# Side chains at the interface of a minibinder and a bacterial reductase

The starting design is a 74-residue minibinder with three helices and a long C-terminal loop. It sits against the reductase component of p-hydroxyphenylacetate 3-hydroxylase from Burkholderiales.

Target sequence: MDAPTSAALRAALGRFATGVTIVTTRAPDGAPVGLTVNSFNSVSLQPPLVLWSLARASRARVVFEAGSHWAVHVLRADQRALAQRFARRDADRWAGVAWTEGAGGVPLLPQALAWFECRAVQILPGGDHLILLGEVLRCRSAEGEPLLYHRGAFAALAPGQSTCTASNAGCSASSQ

Starting binder sequence: SREFSEKEIEFLRRFLRSLIEQGFLSREEAREIFEDIVRKRRETGKSLEELIDEFEEDYFDGMKFYYDIDELEN

Structure prediction before any mutation:
């Protein structure tokens, strides 16, 4: 029985819609580090755990392996340009980006839809990736629409798909 | 050295066009990448899939692109 082809696997994985995140940490020399990630997922509520995966080929691997803290930022639909910038290896990612310090000195992106300040708990092998498990120390969320990724493309909720509209009490909305 | 088929060239164009439309690449970058991938095919004989994987590793970090070849039509 043969393993799936890369094309078949990618097509199947693309059917699972995700949010888009930026994960951040601080290098030993104090430089901010961050990259766009679509592998973020929840793990546990008690203890509060989340995970994401990092390619072994990533230039950020050594920094995340050595770091004690990192933060995950769930992006808004209007943060597509930021997602694109932090996905590129050759971008000057941090130029003009406002950030504040969180737990362990890691960069926080205050305009995100949600963020999680994490203590690194464990790194597990995941084939051509590493799995990074973290314990959430603090989290926050805001109103707004998420940036989505589905079928190989950025996507958005249909108009009226959020849990509540700003104009009315209750959560009633029409979908398209 | 080897050449891509017409179908492989069409797929590569569609793939790169999708990345331009999503804002991941400029048109100029896509042109350069197209030329590089075609050249590497001639030089190494690697499959289109292998060369696309190498391009993704060279240009991107963290994102996993889960495209479907039949859905790259734009």
């Amino acid at each position: 029985m043969d393993a799936p082809t890369s094309a078949a696997l990618r097509a199947a994985l693309g059917r699972f819609a995700t949010g888009v995140t930026i994960v951040t940490t601080r290098a030993p020399d104090g430089a901010p580090v961050g990259l766009t990630v679509n592998s973020f997922n929840s793990v546990s509520l008690q203890p509060p755990l989340v995970l994401w995966s990092l390619a072994r080929a990533s230039r950020a691997r050594v920094v995340f392996e050595a770091g004690s803290h990192w933060a995950v930022h769930v992006l808004r639909a209007d943060q597509r340009a930021l997602a694109q910038r932090f996905a590129r290896r050759d971008a000057d990612r941090w130029a003009g980006v406002a950030w504040t310090e969180g737990a362990g000195g890691v960069p926080l992106l205050p305009q995100a839809l949600a963020w999680f300040e994490c203590r690194a708990v464990q790194i597990l092998p995941g084939g051509d990736h590493l799995i990074l498990l973290g314990e959430v120390l603090r989290c926050r969320s805001a109103e707004g629409e998420p940036l989505l990724y589905h079928r190989g493309a950025f996507a958005a909720l249909a108009p009226g798909q959020s849990t509540c509209t700003a104009s009315n009490a209750g959560c009633s909305a029409s979908s398209q | 050295s080897r050449e891509f088929s017409e179908k492989e060239i069409e797929f590569l164009r569609r793939f790169l066009r999708s990345l331009i439309e999503q804002g991941f690449l400029s048109r100029e970058e896509a042109r350069e990448i197209f030329e590089d991938i075609v050249r590497k095919r001639r030089e190494t004989g690697k499959s289109l899939e292998e060369l696309i994987d190498e391009f993704e590793e060279d240009y991107f970090d963290g994102m996993k692109f889960y495209y479907d070849i039949d859905e790259l039509e734009n």

The binder's first helix and the loop after it meet target Gln84, Ala87 and Gly152 to Phe154. Its third helix runs from target Ser6 and Arg10 toward Arg89, and its long loop passes target Ser58, Thr36 and Tyr149 before reaching the target's N-terminal helix.

Each round makes one swap in the reference, meaning the best design so far. All structures and outcomes here are computed, not measured, and come from assessing the interface in predicted complexes.

## The first helix and the loops

What does asparagine in place of Ser18 do in the binder's first helix?

It is predicted to strengthen binding. Serine has no steady partner, whereas asparagine hydrogen-bonds to the backbone of target Gly152, probably because its amide reaches farther. Binder Gln22 and Tyr66 give up their own bonds to that glycine, while the backbone of binder Glu21 gains one to target Arg80. Asn18 joins the reference.

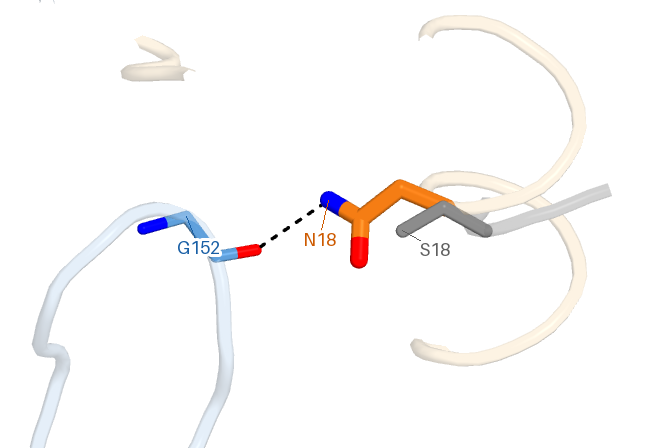
Asparagine (orange) in place of binder Ser18 (gray), with target Gly152 in blue. Each close-up shows one of several predicted models, with close polar atoms joined by dashes; the description keeps to bonds found in a majority of the models.

How does the binder fare with arginine in place of Gln22, a turn along the helix?

Predicted binding is much weaker. Both residues touch target Ala153 and bond through their backbone to target Gln84. However, glutamine hydrogen-bonds to the backbone of target Phe154, and arginine bonds to that of Gly152 instead. Binder Asn18 loses its bond there, suggesting that the long side chain displaces a neighbor as well as leaving its own partner.

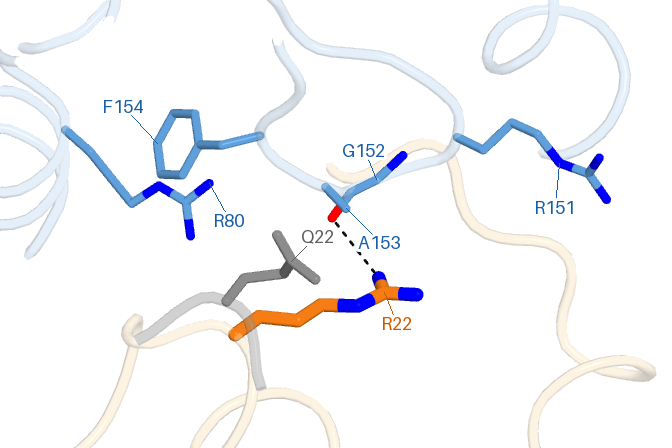
Arginine in place of binder Gln22, with target Arg80 and Arg151 to Phe154.

What follows from threonine in place of Asp70, near the binder's C-terminus?

The swap is predicted to strengthen binding. Aspartate makes no lasting contact, but threonine rests against target Ala7, a small nonpolar surface that plausibly suits its methyl group. Elsewhere, binder Glu49 takes over from Glu56 in a salt bridge to target Arg10. Thr70 is carried forward with Asn18.

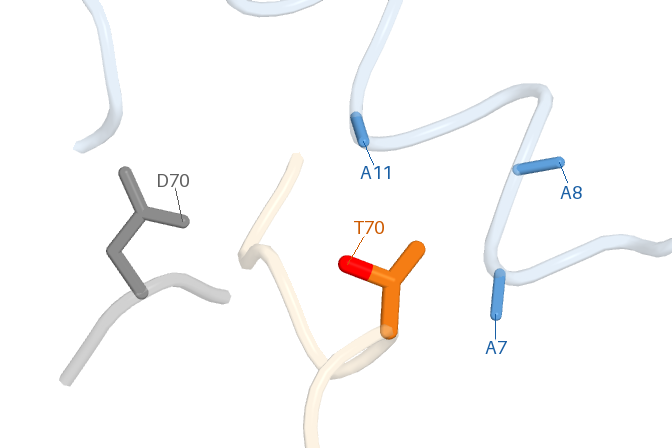
Threonine in place of binder Asp70, with the old binder laid onto the new pose beside target Ala7, Ala8 and Ala11.

What happens with glutamate in place of Phe24, in the loop after the binder's first helix?

This is predicted to weaken binding sharply. The phenyl ring lies against target Gln84, Ala87 and Phe154. Glutamate keeps the Gln84 contact and the backbone bond to target Arg88 but loses both nonpolar partners. A carboxylate is probably a poor cover for this hydrophobic patch.

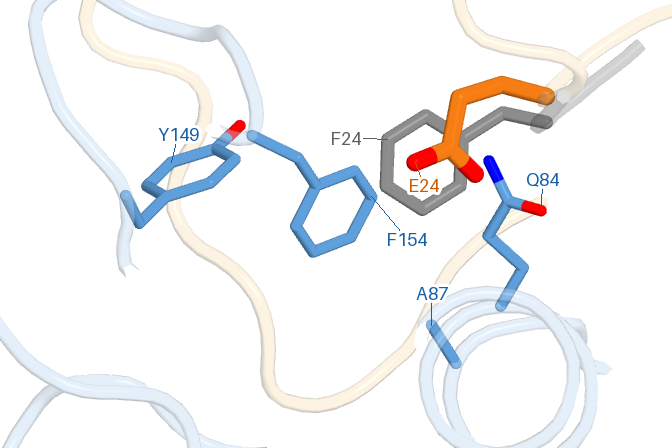
Glutamate in place of binder Phe24, with target Gln84, Ala87, Tyr149 and Phe154.

## Around target Arg10, Tyr149 and Phe154

Does glutamate in place of Asp53 matter in the binder's third helix?

It is predicted to weaken binding. Both acids form a salt bridge with target Arg10, and glutamate also leans against it. The contacts do not explain the loss, though a longer side chain may cost more to hold still.

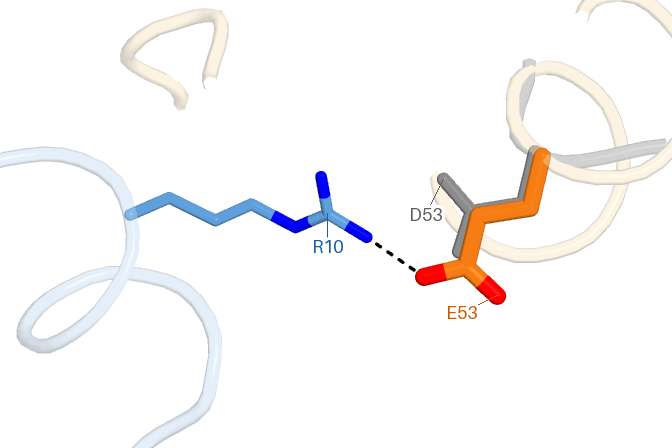
Glutamate in place of binder Asp53, with target Arg10.

What is the effect of valine in place of Phe65, in the binder's long loop?

Modelled binding weakens greatly. Phenylalanine only grazes target Tyr149 and Gly152, and valine adds a backbone hydrogen bond to target Arg10, so local contacts offer little explanation. The cost may be indirect: binder Phe60 leaves target Ala87, binder Lys64 leaves target Ser39, and the acids around target Arg10 rearrange.

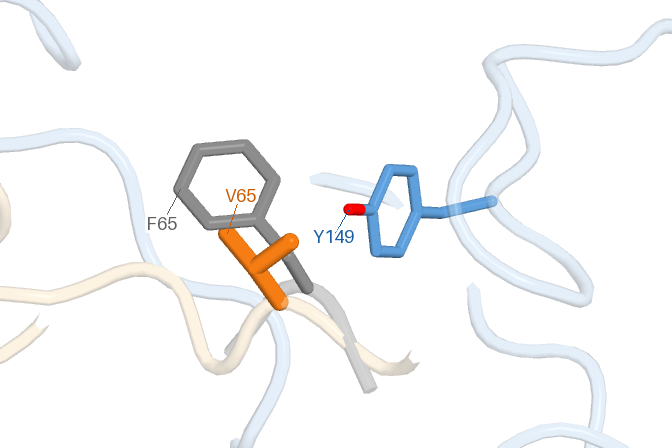
Valine in place of binder Phe65, with target Tyr149.

How does a shorter amide, asparagine in place of Gln22, affect the binder?

The prediction is weaker binding. Asparagine retains glutamine's contacts, including the hydrogen bond to the backbone of target Phe154, and adds packing against that residue. No lost contact accounts for the result, but the shorter chain may make the same bond with poorer geometry.

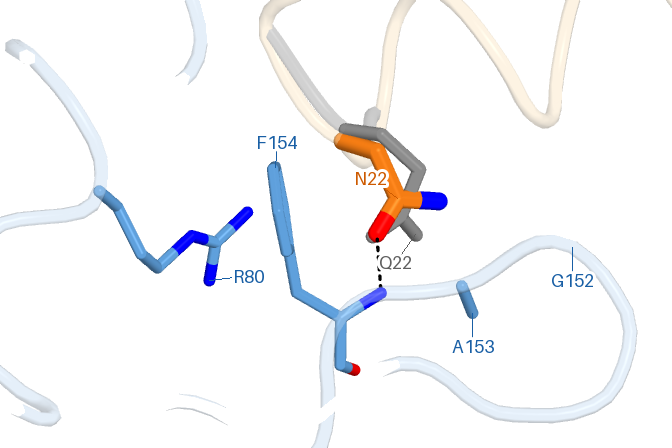
Asparagine in place of binder Gln22, with target Arg80, Gly152, Ala153 and Phe154.

What about tyrosine in place of Met63, in the binder's long loop?

It is predicted to weaken binding by a wide margin. Methionine nestles against target Thr36, Asn38 and Tyr149, and its backbone hydrogen-bonds to that of Thr36. Tyrosine also touches target Val37 and Ala87, but the backbone bond disappears. The rigid ring probably pushes the loop away from a position that flexible methionine allows.

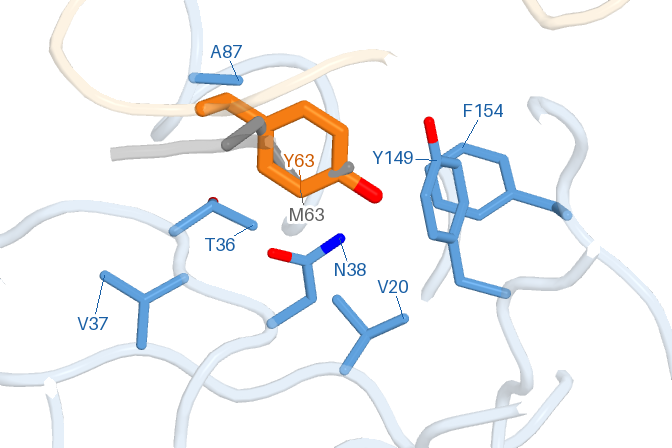
Tyrosine in place of binder Met63, with target residues including Thr36, Val37, Asn38, Ala87 and Tyr149.

How does the binder respond to leucine in place of Gln22?

Binding is expected to be much weaker. Leucine packs against target Ala153 and Phe154, and its backbone bonds to target Arg80 and Gln84, but its side chain cannot hydrogen-bond to the Phe154 backbone. Arginine also loses that bond at great cost, while asparagine keeps it and suffers less, which suggests that the bond matters.

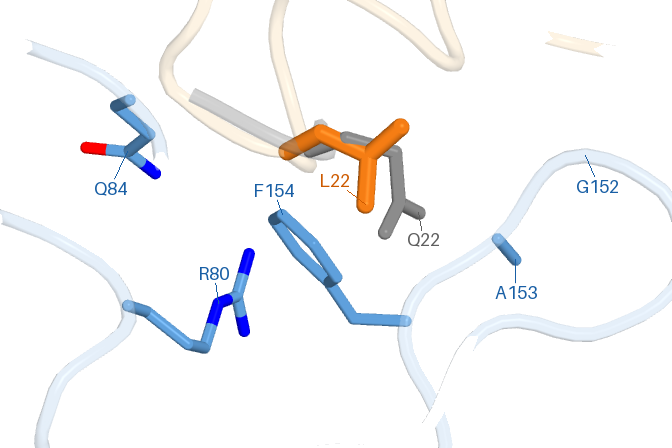
Leucine in place of binder Gln22, with target Arg80, Gln84 and Gly152 to Phe154.

## Acidic side chains of the third helix and long loop

What changes with glutamine in place of Glu49, in the binder's third helix?

This swap is predicted to weaken binding. Glutamate hydrogen-bonds to target Ser6 and lies against target Arg10, forming a salt bridge. Glutamine keeps only the Ser6 bond. Since the two side chains are nearly the same shape, the missing charge is the likely cause.

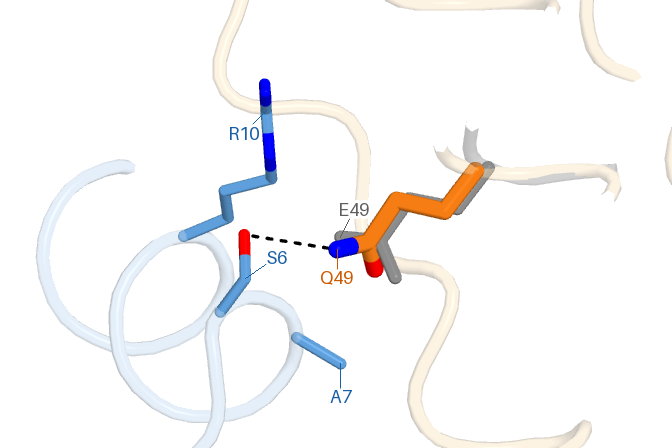
Glutamine in place of binder Glu49, with target Ser6, Ala7 and Arg10.

And tyrosine in place of Glu49, at the same binder position?

Predicted binding falls steeply. The ring settles against target Ala7, giving up both the Ser6 bond and the Arg10 salt bridge. Binder Thr70 also loses its contact with that alanine, so the bulky ring may be competing for a surface already in use.

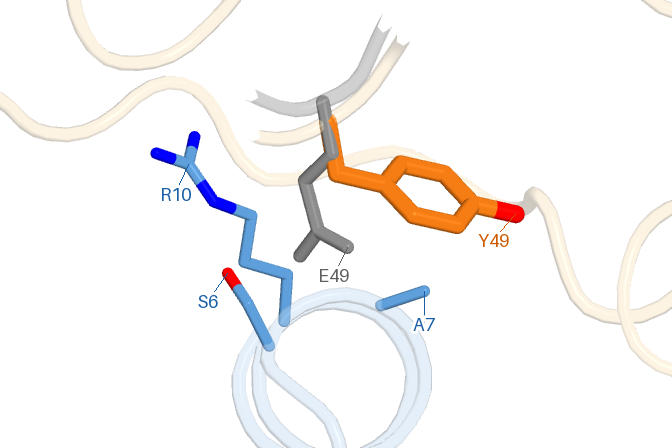
Tyrosine in place of binder Glu49, with target Ser6, Ala7 and Arg10.

What does asparagine in place of Asp61 do early in the binder's long loop?

It is predicted to weaken binding severely. Both residues touch and hydrogen-bond to target Ser58. Asparagine gains a bond to the backbone of target Arg59 but loses the backbone-to-backbone bond with target Ala87, and binder Glu49 loses its bonds to target Ser6 and Arg10. The negative charge may help seat the loop in this arginine-rich part of the target.

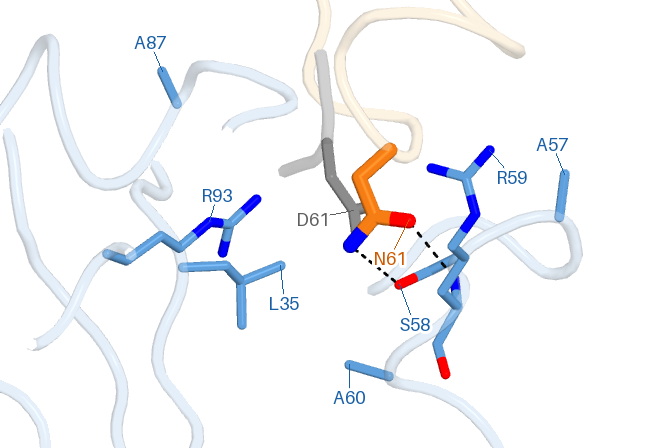
Asparagine in place of binder Asp61, with target residues including Ser58, Arg59, Ala87 and Arg93.

What comes of reversing a binder charge, with arginine in place of Glu49?

Computed binding is weaker. Arginine merely brushes target Ser6 and cannot form a salt bridge with target Arg10, and binder Asp68 loses its bridge to target Arg15. All three replacements for Glu49 remove its pairing with Arg10, consistent with a preference for an acid here.

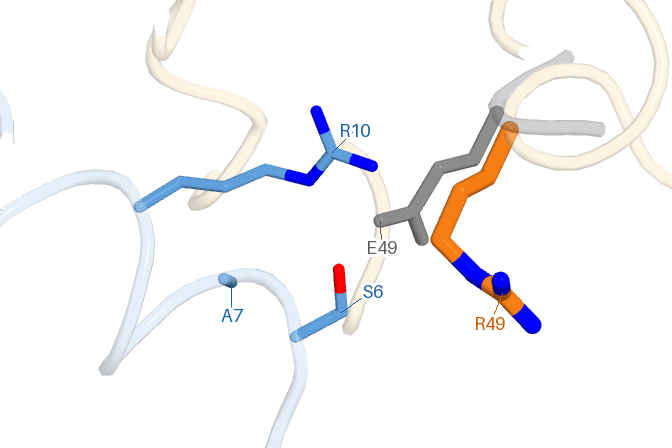
Arginine in place of binder Glu49, with target Ser6, Ala7 and Arg10.

Does glutamate in place of Asp58 make a difference, late in the binder's third helix?

Predicted binding is essentially unchanged. Either acid only skims target Arg89, so the extra length seems to have little to act on. The reference keeps Asp58.

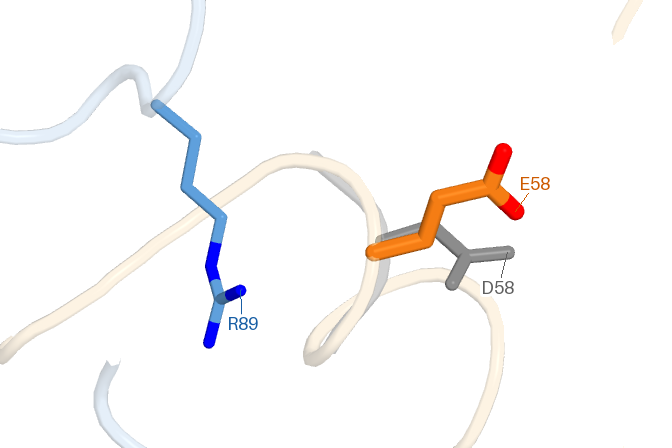
Glutamate in place of binder Asp58, with target Arg89.

## Near the junctions of helices and loops

What happens with glycine in place of Phe60, just past the binder's third helix?

The change is predicted to weaken binding. Phenylalanine rests on target Ala87 and Arg88, whereas glycine makes only glancing contact with target Ala55 and Ser58. Binder Phe24 also loses its contacts with target Gln84 and Arg88, suggesting that the two rings support each other on this patch.

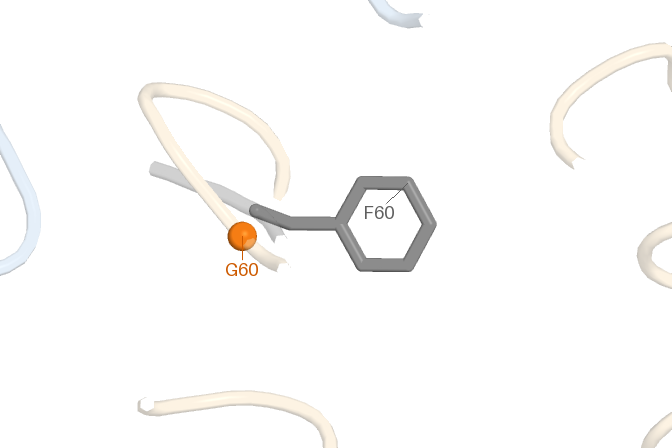
Glycine in place of binder Phe60, with the old binder laid onto the new pose.

How does glutamate in place of Gly23 play out, just past the binder's first helix?

Weaker binding is predicted. Both residues scarcely reach target Gln84, so the contacts leave this unexplained. Glycine at a helix end often adopts backbone angles that other residues find awkward, which may apply here.

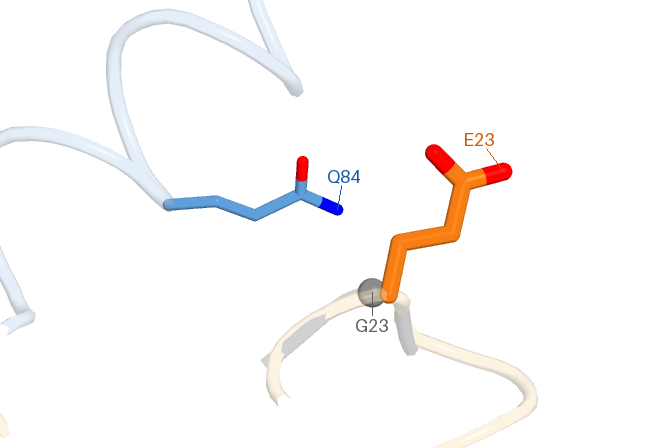
Glutamate in place of binder Gly23, with target Gln84.

What does leucine in place of Glu56 do in the binder's third helix?

It is predicted to strengthen binding. Neither the reference's glutamate nor the leucine holds a steady target contact, although binder Met63 shifts its packing from target Asn38 to Ala87. The cause is unclear: leucine may stabilize the helix or ease repulsion among neighboring acids. Leu56 enters the reference.

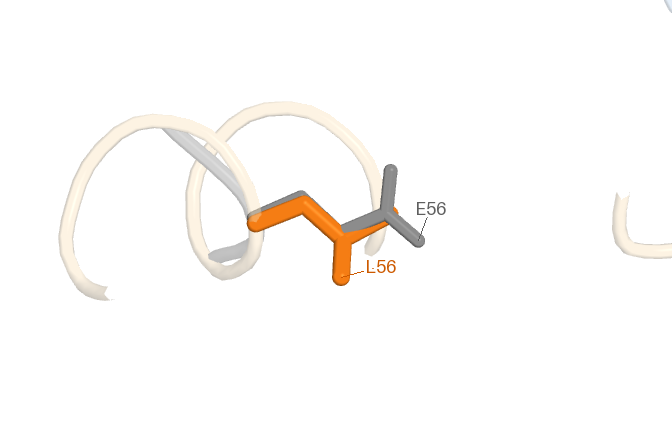
Leucine in place of binder Glu56.

## The whole interface

The best design of the series combines Asn18, Leu56 and Thr70. It is predicted to bind much more strongly than the starting design, and its interface is modelled with confidence.

Final binder sequence: SREFSEKEIEFLRRFLRNLIEQGFLSREEAREIFEDIVRKRRETGKSLEELIDEFLEDYFDGMKFYYDITELEN

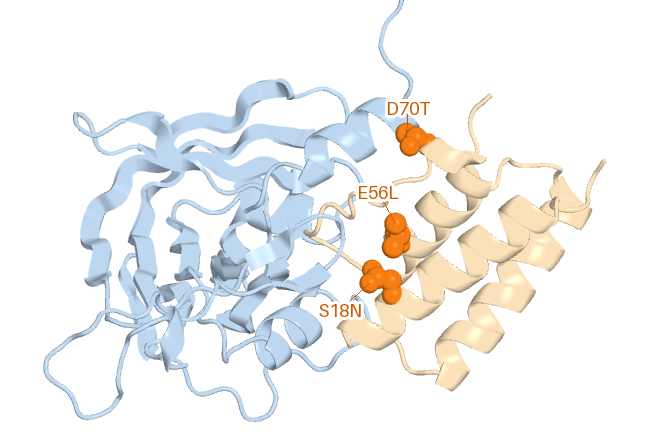
The final complex, with the target in pale blue, the binder in pale orange and the side chains that differ from the start as orange spheres.

What, then, does this target want from a binder? Along the target backbone at Gly152 and Phe154, the predictions favor amides of suitable reach: asparagine at binder position 18 and glutamine at 22. They favor the rings of binder Phe24 and Phe60 around target Ala87, and the acids of binder Glu49 and Asp53 beside target Arg10. In the long loop, they favor binder Asp61 and flexible Met63, whose backbones bond to the target's, and Thr70 against target Ala7.

Binder Gly23, Leu56 and Phe65 are also preferred over the alternatives tried, despite little direct contact. The predictions argue against putting a charge on the hydrophobic patch, removing the acid at binder position 49 or 61, and fitting a bulky ring at 49 or 63. Even one methylene more at position 53, or one fewer at 22, is expected to cost affinity, so side-chain length deserves as much attention as chemical class.